Scientist: The starting design is a 63-residue minibinder against the phage XkdN-like tail assembly chaperone, TAC, from Eubacteriales.

Target: MSKKLTIKELLAQKEQLKNKKAKVVDLYIESLDAEIAVVTPSTSIILEAQAEGERDAVRADTYLIFNSVKEPNLKDVELQKAYGCVEPLDIVEKIFLPGEISSIASEIMKLAGYGSVVSRAGKEVKN

Starting design: MSRMLREFLYFFDAPLVERAQKRHPEKVREFLEEADRALGQGAFFFYFFEFEAILEQAAREEQ

How does it sit?

Colleague: The binder's fourth helix lays F44, F45, F46, F48 and F49 against a mostly helical target surface, joined by F11 from its first helix. The backbone around the binder's G42–A43 loop hydrogen-bonds to target D61, P98 and S102. All structures and outcomes here are computed predictions, not measurements.

Scientist: What does the swap F44R do, at the start of the fourth helix?

Colleague: It comes out behind the starting design in the prediction. Binder F44 rests on target S102, A105, S106 and M109, while the arginine variant has no reliable placement. A flexible, charged side chain probably suits that patch poorly.

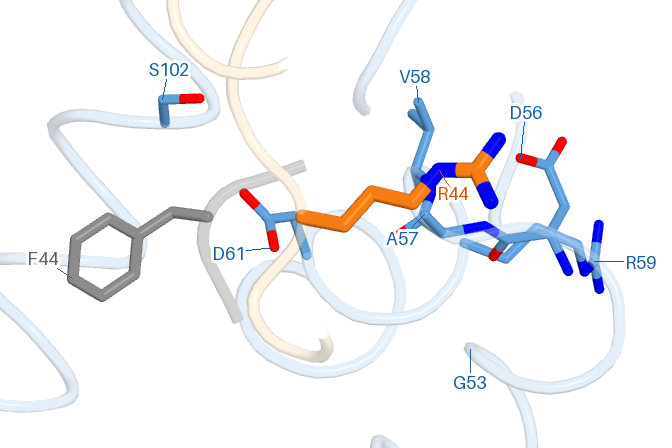
F44R laid onto the earlier design's pose, with the old side chain gray, the new one orange and target residues, including A57, D61 and S102, blue. Throughout, dashed lines are the polar contacts of just the one model drawn; the text counts only contacts that most of the models share.

Scientist: And F45V, next door?

Colleague: That comes out far ahead and becomes the running best. Phenylalanine reaches target I46, A49, Q50, A60, L64 and M109; valine sits against A60 and D61, keeping the backbone hydrogen bond to D61. Binder G40 gains a backbone bond with target G99, and binder F49 now reaches target I46. The smaller side chain may let its neighbors settle closer.

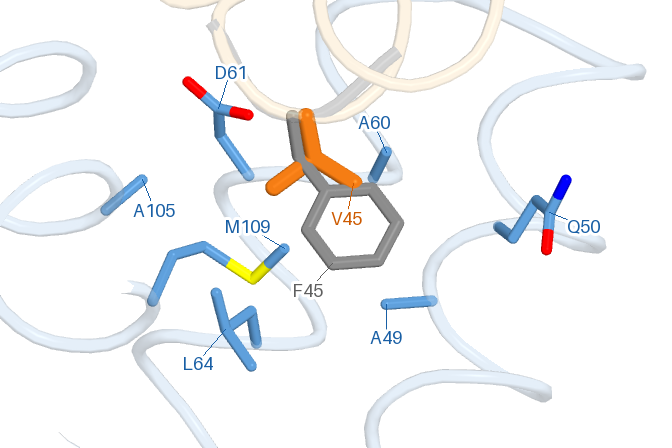
F45V with target A60, D61, L64 and M109.

Scientist: With valine in place, what about F49N, a turn further along?

Colleague: The prediction puts it far behind. Binder F49 spans target I46, Q50 and M109, whereas asparagine meets only Q50. A short polar group seems unable to cover those hydrophobic side chains.

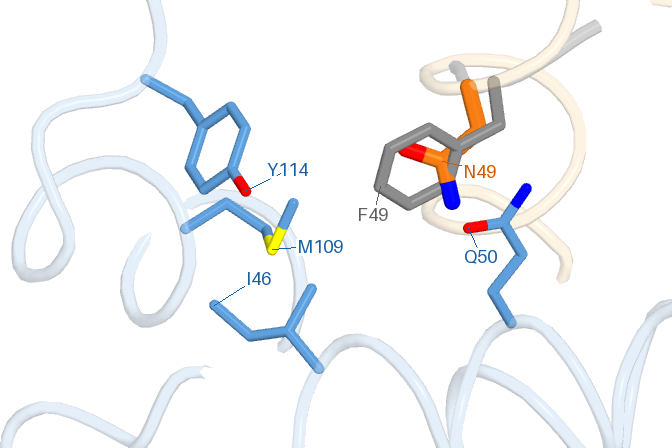
F49N with target I46, Q50, M109 and Y114.

Scientist: How does F48Y fare?

Colleague: It comes out about level, so F48 stays. Either ring lies against target M109 and Y114, and the added hydroxyl appears to make little difference.

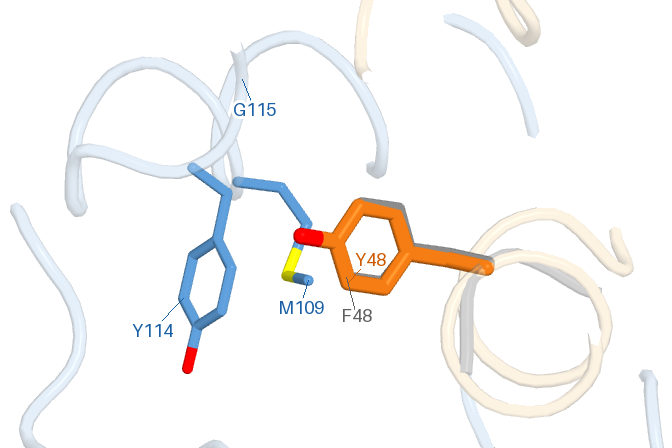
F48Y beside target M109, Y114 and G115.

Scientist: What about G42L, in the loop?

Colleague: It falls far behind. Binder G42 uses its backbone to hydrogen-bond with target S102 and the backbone of P98; with leucine, no dependable arrangement emerges. A bulky side chain could crowd this close approach or disfavor a bend that glycine allows.

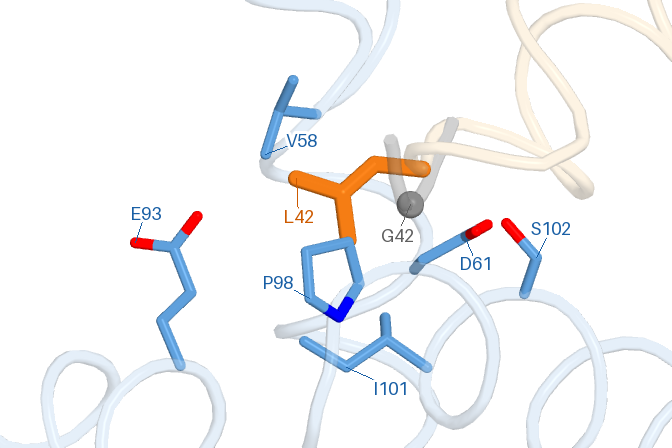
G42L with target D61, P98, I101 and S102.

Scientist: The next round pairs G40H+A59E, in the third and fourth helices. What happens?

Colleague: The pair comes out ahead, and both swaps join the running best. Histidine only grazes target P98 and G99, giving up glycine's backbone bond to G99, and binder position 59 has no lasting target contact either way. Binder A43 gains contact with target V58 but loses a backbone bond to target D61. These contacts don't clearly explain the gain, and neither swap can be credited alone.

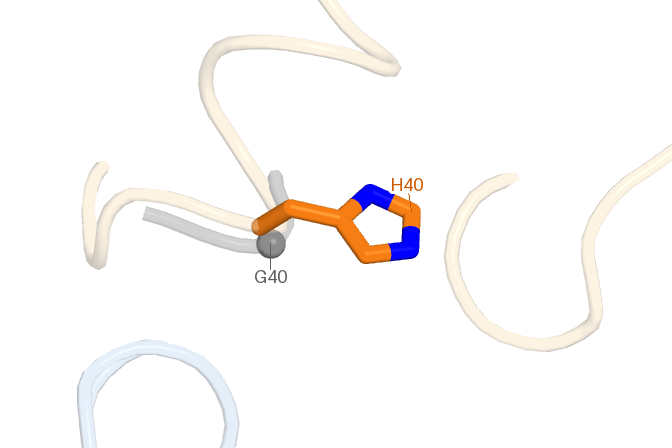
G40H, with no target residue near enough to draw.

Scientist: And D13T, in the loop after the first helix?

Colleague: Far behind in the prediction. Binder D13 only brushes target S116 and K123, yet the threonine variant cannot be placed with confidence. Aspartate's charge or its influence on loop shape might matter, but such light contact leaves the cause open.

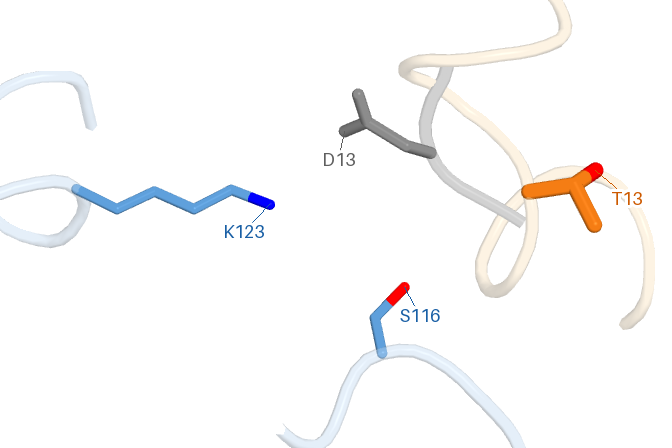
D13T overlaid on the earlier design's pose, near target S116 and K123.

Scientist: What comes of F12L+F44H?

Colleague: Together they land far behind. In the running best, binder F12 skims target S116 and binder F44 covers the patch around target A105; the variant's position is uncertain. Smaller, more polar histidine may cover that patch poorly, though F12L could also contribute.

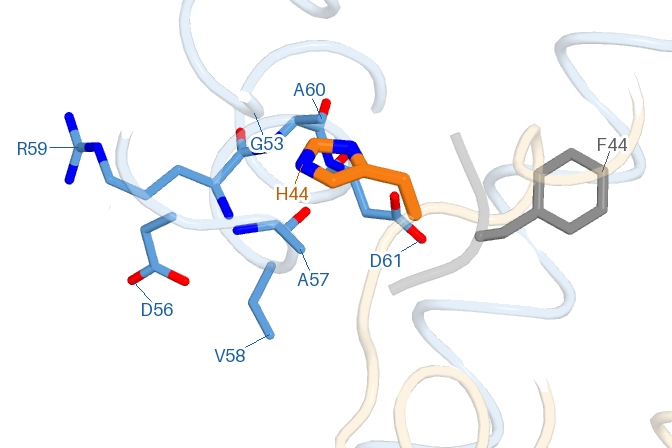
F44H on the earlier design's pose, with target A57, A60 and D61.

Scientist: How about A38P+V45A?

Colleague: This pair also trails by a wide margin. Light contact between binder A38 and target S102, and valine's fit against target A60 and D61, give way to an unresolved interface. Proline could disrupt the third helix and alanine could leave a gap, but their effects can't be separated.

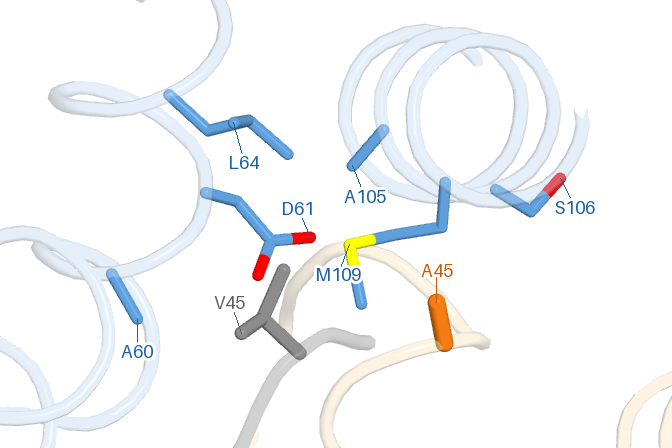
V45A on the earlier design's pose, near target A60, D61 and L64.

Scientist: What does F44N do by itself?

Colleague: It comes out far behind, with no trustworthy pose. Asparagine is probably too small and polar to replace a ring lying across target A105 and M109.

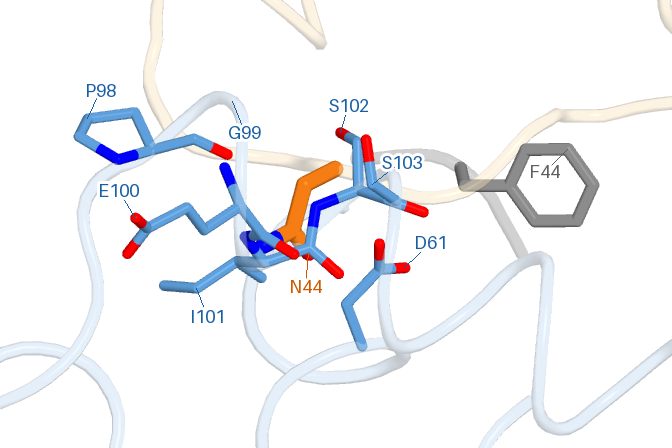
F44N superimposed on the earlier design's pose, with target D61, P98 and S102.

Scientist: And L39G+F49M?

Colleague: The prediction leaves that far behind. Binder L39 makes a backbone hydrogen bond to target S102, and binder F49 by now touches target I46, Q50, M109 and Y114. The variant has no clear placement. Glycine may loosen the third helix, and methionine lacks a flat ring; either could be responsible.

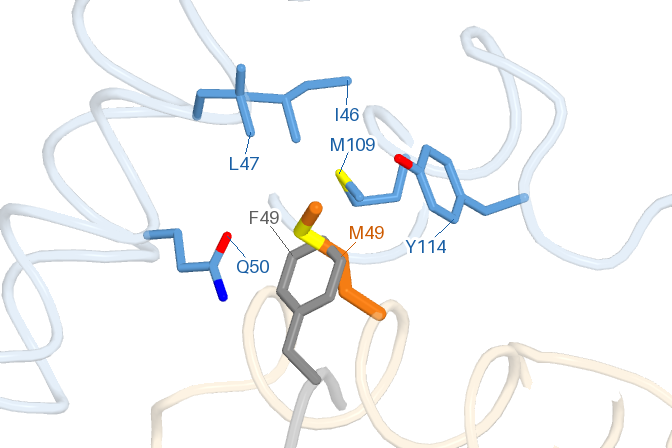
F49M among target I46, Q50, M109 and Y114.

Scientist: Where does F12P+F49W end up?

Colleague: Far behind the running best, with no convincing fit to the target. Tryptophan may be too large for phenylalanine's place by target I46 and M109, or proline may distort the binder loop near target S116. This round can't distinguish them.

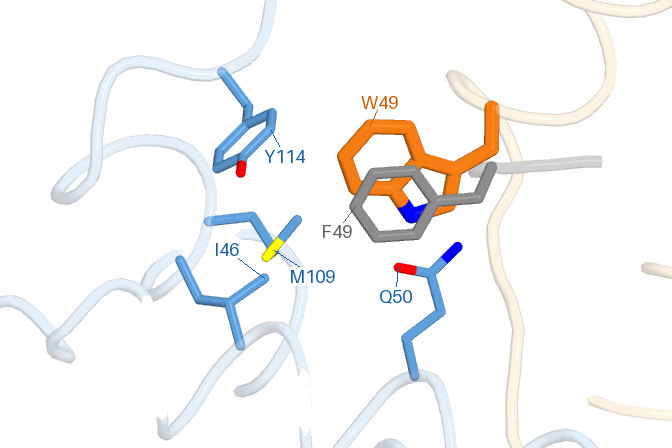
F49W set onto the earlier design's pose, with target I46, Q50, M109 and Y114.

Scientist: What about Y10A, in the first helix?

Colleague: It comes out ahead in the prediction and is carried forward. Tyrosine only just reaches target S116, and alanine makes no consistent target contact. Removing a bulky ring at the rim might ease the fit, but the contacts don't show why it helps.

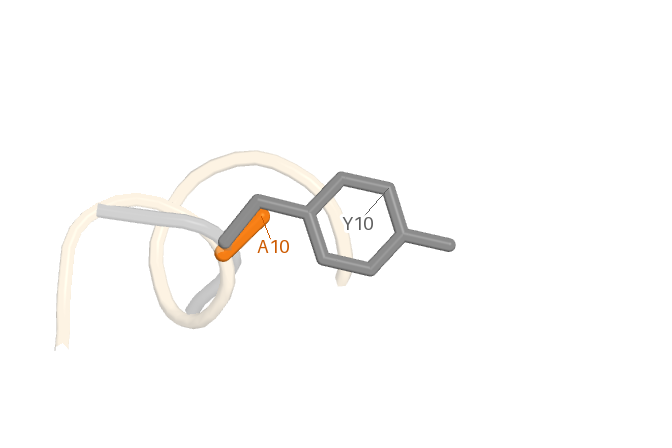
Y10A, with no target residue close enough to show.

Scientist: And its neighbor, F11Y?

Colleague: That comes out behind. Binder F11 lies against target S106, K110, Y114 and G115. Tyrosine adds hydrogen bonds to target S106 and, through its backbone, S116, but loses contact with Y114. The new bonds may not repay that loss and the cost of taking a hydroxyl out of water.

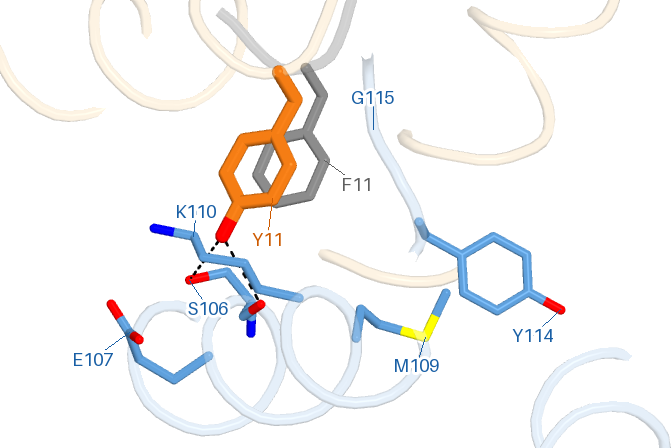
F11Y with target S106, K110, Y114 and G115.

Scientist: Back on the fourth helix, how does F46R do?

Colleague: About even, so the running best keeps F46. The ring rests on target G53, E54 and A57; arginine retains A57 and hydrogen-bonds to the G53 backbone. Meanwhile, binder G42 and A43 lose their backbone bonds to target S102, so the gains and losses may cancel.

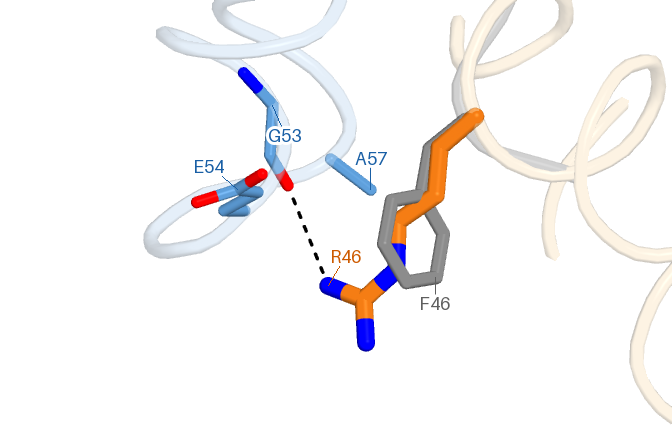
F46R beside target G53, E54 and A57.

Scientist: What happens with F11I+F48W?

Colleague: It drops far behind. Isoleucine gives up the ring's packing on target S106, K110, Y114 and G115, although the backbone of binder residues 11 to 13 gains hydrogen bonds to target S116. Tryptophan still meets target M109 and Y114, but binder F49 loses touch with Y114. The lost packing is a plausible cause, with neither swap isolated.

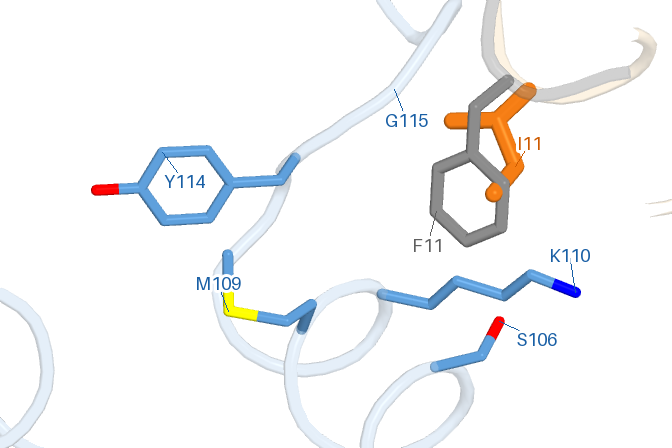
F11I with target S106, M109, K110 and Y114.

Scientist: And F49L?

Colleague: Leucine comes out behind. It keeps target Q50 but loses I46, M109 and Y114, while binder F11 gains a backbone bond to target S116. Being hydrophobic is apparently not enough here without the ring's reach.

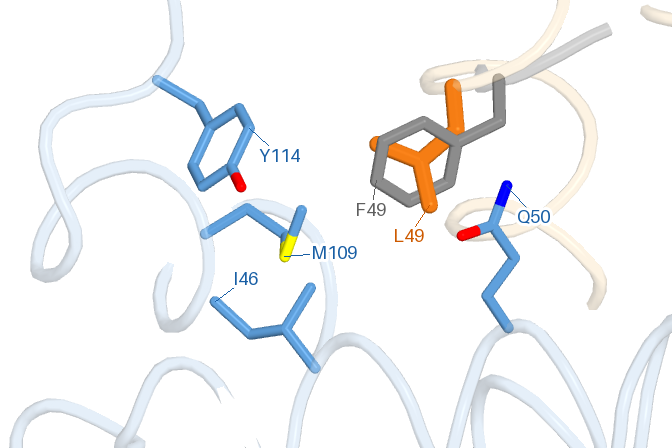
F49L near target I46, Q50, M109 and Y114.

Scientist: How does F44Y compare?

Colleague: The prediction places it behind. Tyrosine preserves the packing on target S102, A105, S106 and M109 and the backbone bond to D61, but binder F11 loses contact with target Y114. Accommodating the hydroxyl may shift the binder a little.

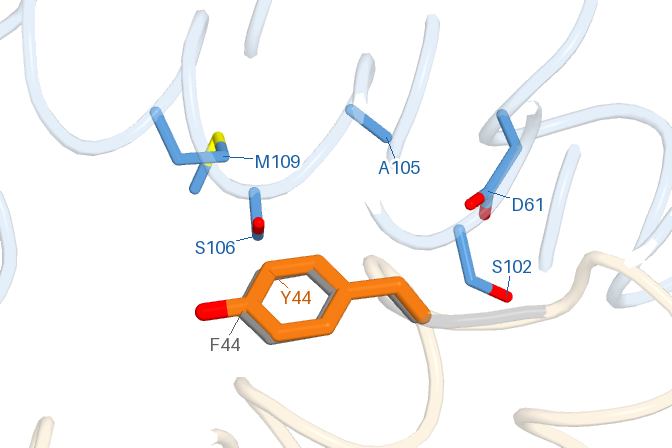
F44Y with target D61, S102, A105, S106 and M109.

Scientist: Which design is best overall?

Colleague: The one carrying Y10A+G40H+F45V+A59E, which comes out far ahead of the start and has a confidently predicted interface.

Final design: MSRMLREFLAFFDAPLVERAQKRHPEKVREFLEEADRALHQGAFVFYFFEFEAILEQAEREEQ

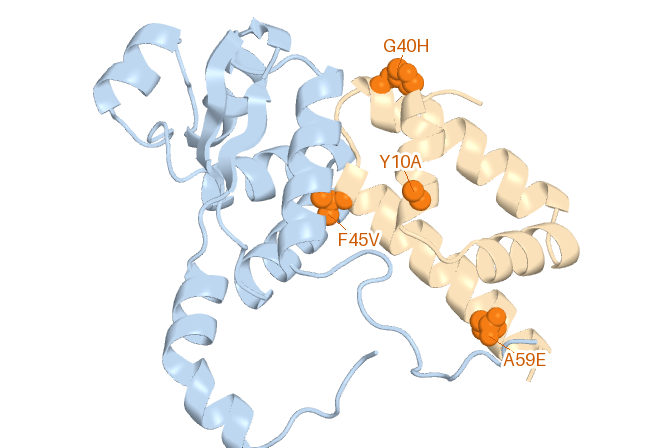
The whole final complex, with the target pale blue, the binder pale orange and side chains that differ from the start as orange spheres.

Scientist: So what does this target want from a binder?

Colleague: The predictions favor phenylalanine at binder positions 11, 44 and 49. F11 covers target S106, K110, Y114 and G115; F44 covers target S102, A105, S106 and M109; and F49 bridges target I46, Q50, M109 and Y114. At binder position 45 they prefer compact valine against target A60 and D61, even though a ring touches more of the target. They also favor glycine at binder position 42, where the loop backbone hydrogen-bonds to target P98 and S102.

Elsewhere on the binder, position 46 tolerates arginine and position 48 tyrosine, without predicted gain. At the margins, the predictions favor keeping D13, having alanine at 10, and taking H40 and E59 as a pair. They argue against a bulky residue at 42, polar or charged replacements at 44, shorter side chains at 49, and even an added hydroxyl at 11 or 44. On this surface, extra hydrogen bonds seem a poor trade for the packing of the rings at 11 and 49.